# Reading a minibinder's interface with a UPF0146 protein

The target, Methanobrevibacter UPF0146 protein MBBAR_28c00550: MWNDFGEYIVSYCNNISDKFEDSNCKIIEIAIGKFFGVSKYLLNCSNCSNINFIATDISPSNKNILFDDVRNPNMDIYHGADLIYSIRPPQEIQPYIENISSEVGADLIIKPLFNEDLNLKLKMRLVNFKKAIFYESKGIQDIKTKY

The starting 84-residue minibinder: NLTPVEEIAELYLRMYREGVGGRAAREILGERVERSGDPRAKKAARLFLRYGNQIPPSMLDAARELAAAVAENIDTLPDDAFDQ

Computed backbone of the complex, before any changes:
């Protein structure tokens, strides 16, 4: 399941990179905790040269994870993000993650805890990719019409 | 009257000041590049997406400098001109 989730993210980045050649894909994992299955897949993928990956947490478990509290976020971290994702985020922080993604115009993926309802206002699409099941929302729909 | 490259640079700075980046900026710049059909505009958009997306909102002067450098020097800039 986790390799399939990582594969989806790699395919996302490759699709974006082809449009402008050599453009890097900025991916942020919020609330990574101590589960590195997806981040390790992304960082070890030999076909993933276009990924700029950042992990954040309110209690970073190691030096490679940036401290950030999504209730009072440092938006410099998230600016320019193509995709923000979070694995099993507590329901109470989900609205703050949503606000961050909406503010920067990033796409959003939420992988909830098993059978947990989402606590989001965005319309989320259920995605089934091989063995990976998660929710996705495109970040650009409302912003694009202003330009 | 602005050139296609200058239009892309001004669009980049408008989006930057309004906090618009990431996926949204790729779509907006992409559609404007396609409309113009200008290869220089495509190169400018690529440089802004590659380097400008990484400039945090707190560094407006850096974004202005990038926009000016691209608009003024598009014909001579290498693809790695802003690696730092």
């Amino acid at each position: 399941m986790w390799n399939d989730f990582g594969e989806y993210i790699v395919s996302y980045c490759n699709n974006i990179s082809d449009k402008f050649e050599d453009s890097n894909c900025k991916i942020i994992e919020i609330a990574i905790g101590k589960f590195f299955g997806v981040s390790k897949y992304l960082l070890n993928c030999s076909n993933c040269s276009n990924i700029n990956f950042i992990a954040t947490d309110i209690s970073p478990s190691n030096k490679n994870i940036l401290f950030d509290d999504v209730r009072n976020p440092n938006m410099d971290i998230y600016h320019g993000a193509d995709l923000i994702y979070s694995i099993r985020p507590p329901q109470e922080i989900q609205p703050y993650i949503e606000n961050i993604s909406s503010e920067v115009g990033a796409d959003l993926i939420i992988k909830p805890l098993f059978n947990e309802d989402l606590n989001l206002k965005l319309k989320m699409r259920l995605v089934n990719f091989k063995k990976a099941i998660f929710y996705e929302s495109k970040g650009i729909q409302d912003i694009k019409t202003k330009y | 009257n602005l050139t296609p490259v200058e239009e892309i640079a001004e669009l980049y700075l408008r989006m930057y000041r309004e906090g618009v980046g990431g996926r949204a900026a790729r779509e907006i710049l992409g559609e404007r590049v396609e409309r113009s059909g200008d290869p220089r505009a495509k190169k400018a958009a690529r440089l802004f997406l590659r380097y400008g997306n990484q400039i945090p909102p707190s560094m407006l002067d850096a974004a202005r400098e990038l926009a000016a450098a691209v608009a003024e020097n598009i014909d001579t800039l290498p693809d790695d001109a802003f690696d730092q």

At the site, the binder's first two helices surround target Tyr147, and the loop between them hydrogen-bonds to target Val104. The third helix covers target Phe20, and the following loop reaches target Asp76 and His79. Residues are the binder's unless assigned to the target.

Every structure and outcome here comes from computation, with nothing measured at the bench. Each candidate is built on the best design so far, the reference, and compared with it.

## V20L+R23K

Q: True or false: V20L+R23K would favor binding.

A: False; predicted binding is about the same, and the reference stays. Leu20 keeps valine's contacts with target Ile143 and Tyr147 and adds target Val104. Lys23 preserves arginine's salt bridge to target Asp107 but approaches the like-charged target Lys138. Small gains and costs may cancel.

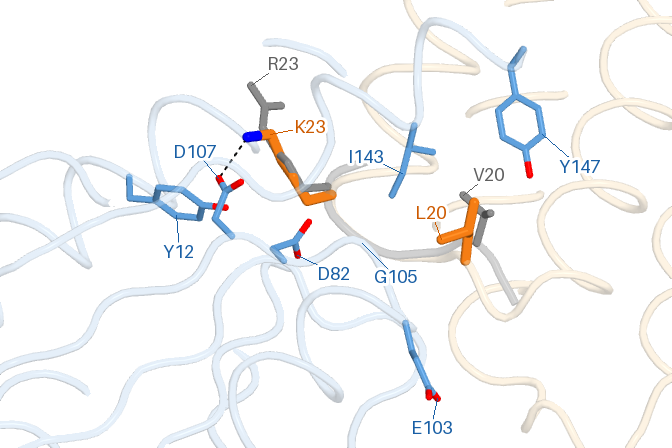
V20L+R23K near target Asp107, Ile143 and Tyr147, with old side chains gray, new ones orange and target residues blue. The close-ups each come from a single predicted structure, whose polar contacts are dashed; some don't hold up in repeat predictions, and the text doesn't count them.

## M15W+R50H

Q: Is M15W+R50H a stronger binder than the reference?

A: No, it is predicted to be far weaker. Met15 rests against target Tyr147, while Arg50 only grazes target Asp22. Tryptophan may be too bulky, but the candidate cannot be placed reliably and neither replacement is tested alone.

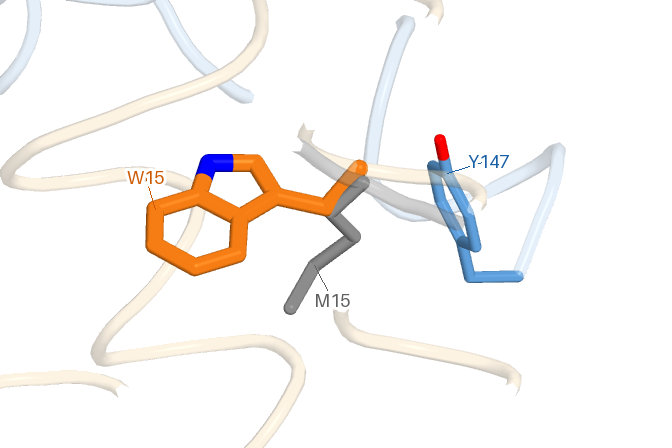
M15W beside target Tyr147.

## G21A+G22Q+Q54L

Q: How would binding shift with G21A+G22Q+Q54L?

A: It is predicted to strengthen, and this becomes the reference. Ala21 keeps the backbone hydrogen bond to target Val104. Where Gly22 hardly met the target, Gln22 hydrogen-bonds to target Gly80 and Asp82, perhaps anchoring the second helix. Leu54 makes no lasting contact. The credit cannot be divided among the three.

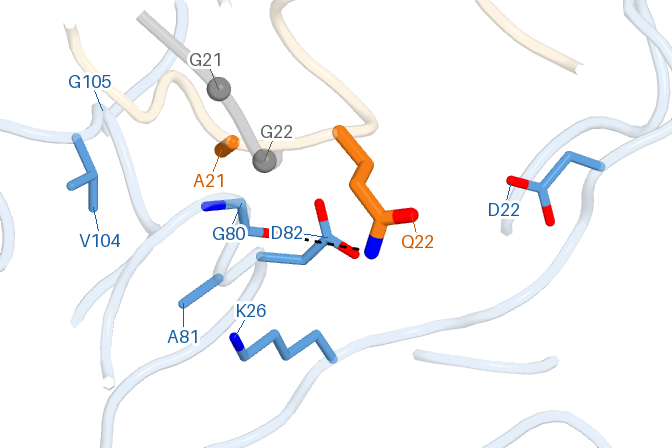
G21A+G22Q near target Gly80, Asp82 and Val104.

## F48L

Q: Does F48L push affinity up or down?

A: Up, by prediction, so it is carried forward. Neither residue at this third-helix position steadily touches the target. Nearby Arg46 gains contact with target Phe20, so the smaller side chain may help indirectly by letting the helix settle differently.

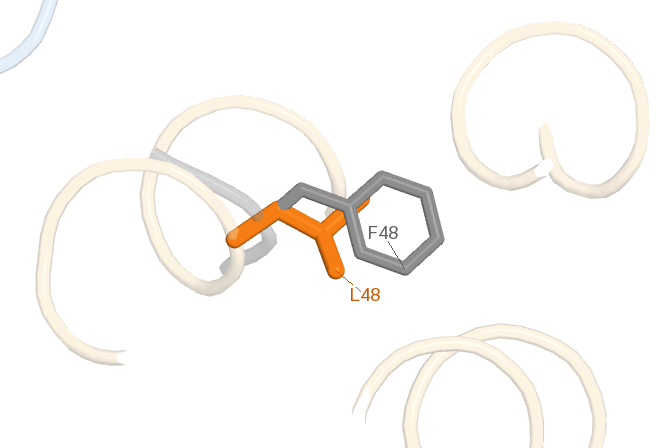
F48L, with no target residue close enough to draw.

## Y16N+E18D+A24T

Q: Which direction does affinity move with Y16N+E18D+A24T?

A: Steeply downward in the prediction. Tyr16 lies against target His79 and forms a backbone hydrogen bond to it, whereas Asn16 scarcely reaches it. Asp18 still bonds to target Tyr147, and Thr24 meets target Lys144. Losing the aromatic ring is a plausible cause, though not an isolated one.

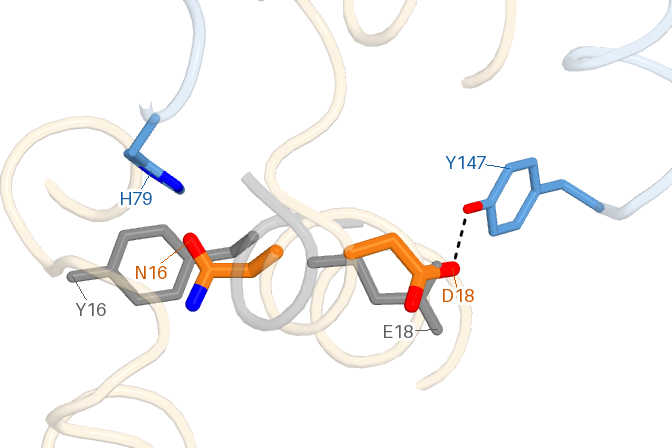
Y16N+E18D with target His79 and Tyr147.

## R26Q+L29Y

Q: True or false: R26Q+L29Y would favor binding.

A: False; it strongly disfavors modelled binding. Both new second-helix residues touch target Phe20, but Arg26's salt bridge to target Asp22 gives way to Gln26's hydrogen bond to target Ser23. Either the lost charge or tyrosine's bulk could be responsible.

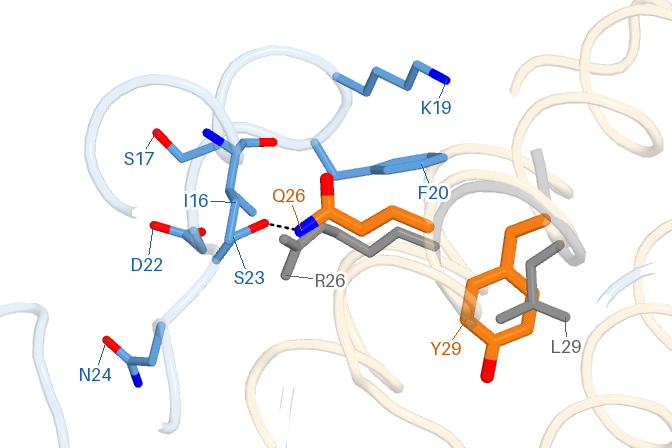
R26Q+L29Y near target Phe20, Asp22 and Ser23.

## E27D

Q: Does the E27D candidate bind more strongly than the reference?

A: No, its computed binding is weaker. Both acids touch target Ile140, so the contacts leave this unexplained. Since the charge is unchanged, glutamate's extra reach or greater helix preference may matter.

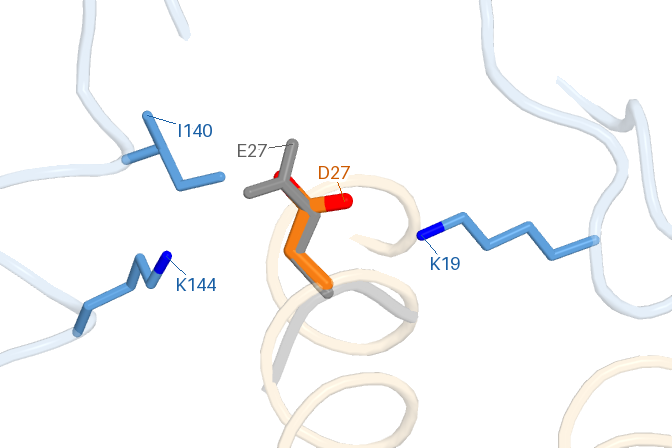
E27D near target Lys19, Ile140 and Lys144.

## E27F+P57N

Q: How would binding shift with E27F+P57N?

A: It is expected to weaken. Phe27 still touches target Ile140, and Asn57 keeps proline's loop contacts while adding hydrogen bonds to target Asp76. However, Glu31 loses its salt bridge to target Lys144, which may outweigh those additions.

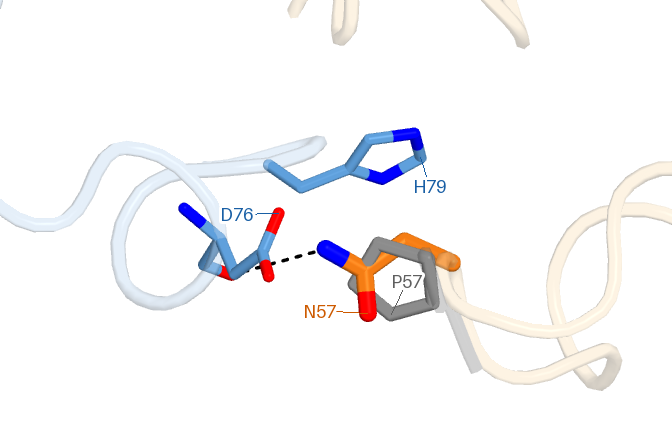
P57N beside target Asp76 and His79.

## Q22L

Q: Would you say Q22L pushes affinity up or down?

A: Neither, the prediction suggests, so Gln22 stays. Leucine loses the side-chain hydrogen bond to target Gly80 but keeps the backbone bonds to target Gly80 and Asp82. Glutamine's amide therefore seems dispensable.

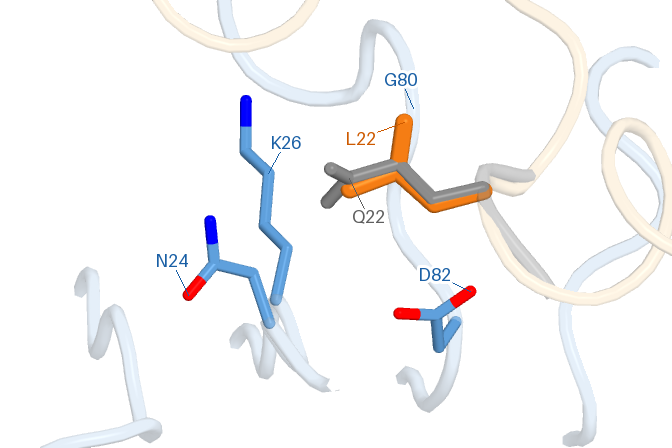
Q22L near target Gly80 and Asp82.

## G19S+R46I+P57H

Q: Which way does affinity move with G19S+R46I+P57H?

A: Far downward, as computed. In the reference, Gly19 bonds to the backbone of target Gly80, Arg46 meets target Phe20, and Pro57 touches target Asp76 and His79. The candidate has no trustworthy placement, so the cause remains open.

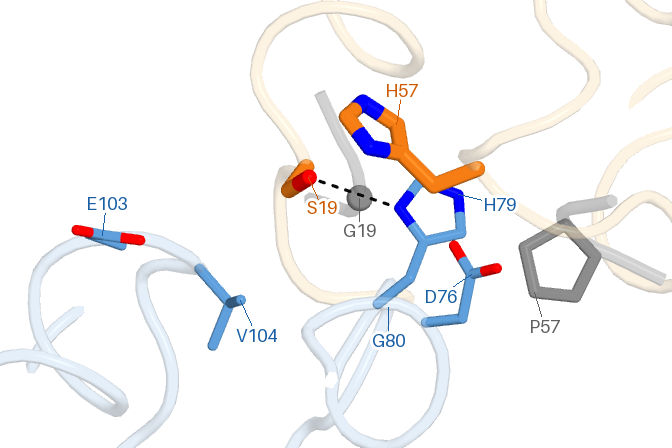
G19S+P57H near target Asp76, His79 and Gly80.

## Y16H+G19L+A24I

Q: True or false: Y16H+G19L+A24I would favor binding.

A: False; predicted binding is much weaker. Tyr16 and Gly19 normally hold target His79 and Gly80, while Ala24 skims target Ile140 and Ile143. Larger residues at 19 and 24 might crowd the interface, but the new complex is too uncertain to tell.

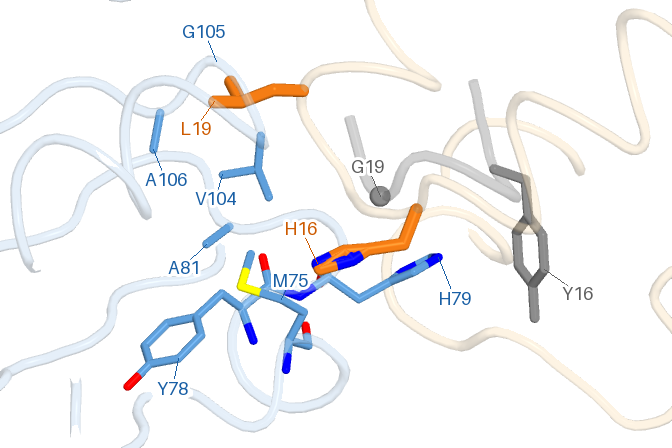
Y16H+G19L laid onto the reference's pose, near target His79 and Val104.

## E18D+E72A

Q: Is E18D+E72A a stronger binder than the reference?

A: Yes, it is predicted to be stronger and becomes the reference. The shorter Asp18 keeps the hydrogen bond to target Tyr147, and Arg23 gains one to the backbone of target Tyr12. Position 72, in the fourth helix, has no stable contact before or after. Neither replacement can claim the gain alone.

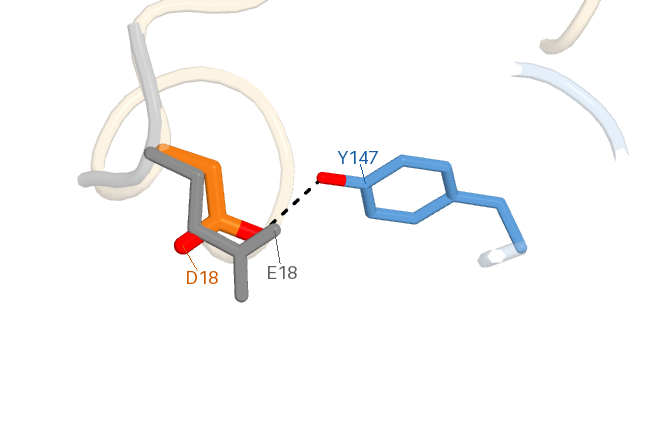
E18D beside target Tyr147.

## A21P+I28V+A45I

Q: How would binding shift with A21P+I28V+A45I?

A: It is predicted to weaken greatly. Proline lacks a backbone NH, which may explain the lost bond to target Val104. Neighboring Gln22 also loses its bonds to target Gly80. Position 28 trades target Lys144 and Tyr147 for target Ile143, and position 45 leaves target Phe20. Any of these could contribute.

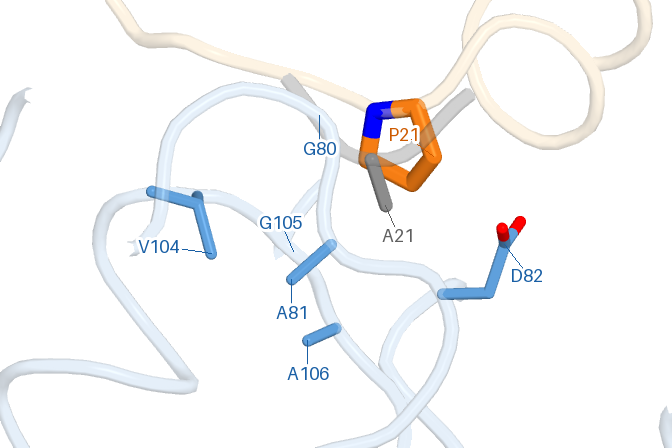
A21P near target Gly80, Ala81, Val104 and Gly105.

## K42E

Q: Does K42E push affinity up or down?

A: Neither, as modelled, and Lys42 stays. Lysine leans on target Phe20 from the third helix, while glutamate only brushes it. Neither that contact nor the positive charge appears essential.

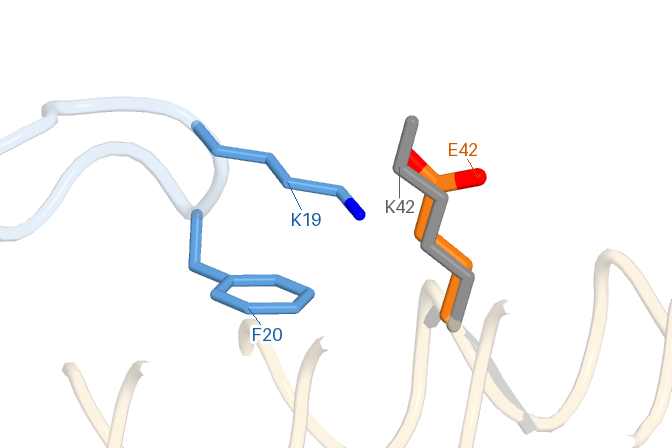
K42E near target Lys19 and Phe20.

## G19Q

Q: Which direction does affinity move with G19Q?

A: Sharply downward, by prediction. The loop's backbone bond to target Gly80 disappears, as does Tyr16's to target His79. Glycine's small size or backbone freedom probably permits this close approach, consistent with the candidates carrying Ser19 and Leu19.

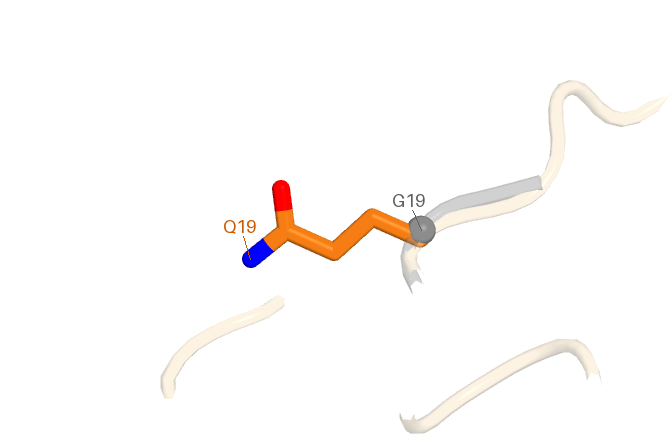
G19Q, with the old binder laid onto the new pose and no target residue close enough to draw.

## V20I+A21V+E31R

Q: True or false: V20I+A21V+E31R would favor binding.

A: False; computed binding falls greatly, and no dependable arrangement emerges. In the reference, Val20 touches target Ile143 and Tyr147, Ala21 bonds to target Val104, and Glu31 pairs with target Lys144. Arginine could repel that lysine, or added bulk could distort the loop.

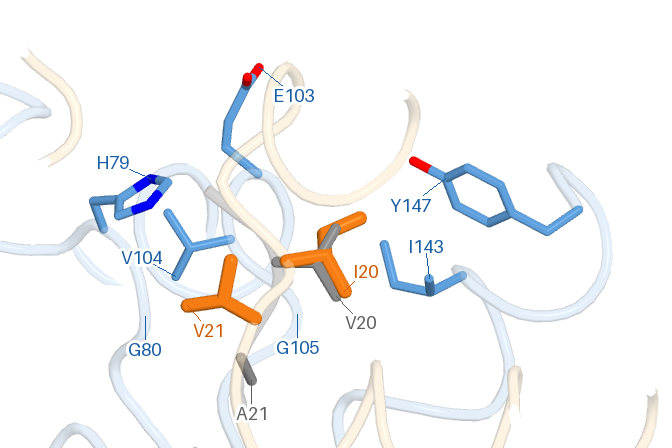
V20I+A21V near target Val104, Ile143 and Tyr147.

## E18D+G21A+G22Q+F48L+Q54L+E72A

The best design carries these replacements. Its modelled interface is confident, and its predicted binding is far better than the start's.

Its sequence: NLTPVEEIAELYLRMYRDGVAQRAAREILGERVERSGDPRAKKAARLLLRYGNLIPPSMLDAARELAAAVAANIDTLPDDAFDQ

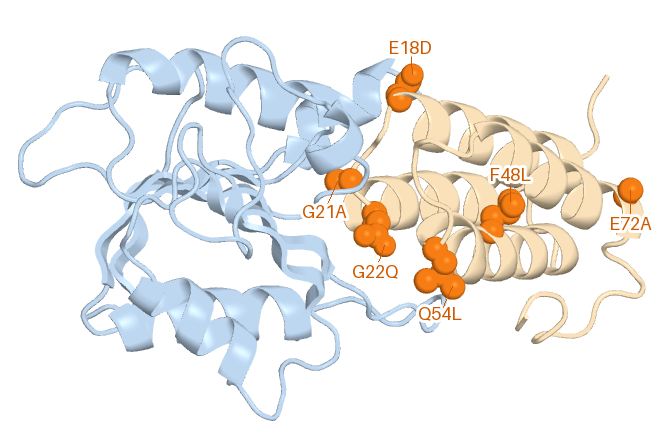
The final complex, target pale blue and binder pale orange, with side chains that differ from the start as orange spheres.

## What this target wants

The predictions favor a close-fitting turn whose backbone bonds to target Gly80, Asp82 and Val104: glycine at 19, valine or leucine at 20, small alanine at 21, and glutamine or leucine at 22. Beside it, aromatic Tyr16 meets target His79.

In the favored design, hydrophobic Leu11, Met15, Val20 and Ile28 surround target Tyr147 while Asp18 hydrogen-bonds to it. The long acids Glu27 and Glu31 pair with target Lys144, and Arg23 reaches target Tyr12. Arg26, Val33, Ala45, Arg46 and Leu49 cover target Phe20, with leucine preferred to phenylalanine at 48, outside the interface.

The predictions argue most directly against enlarging Gly19 or shortening Glu27. Combined replacements also suggest avoiding tryptophan at 15, proline or valine at 21, and the loss of Tyr16, Arg26 or Glu31.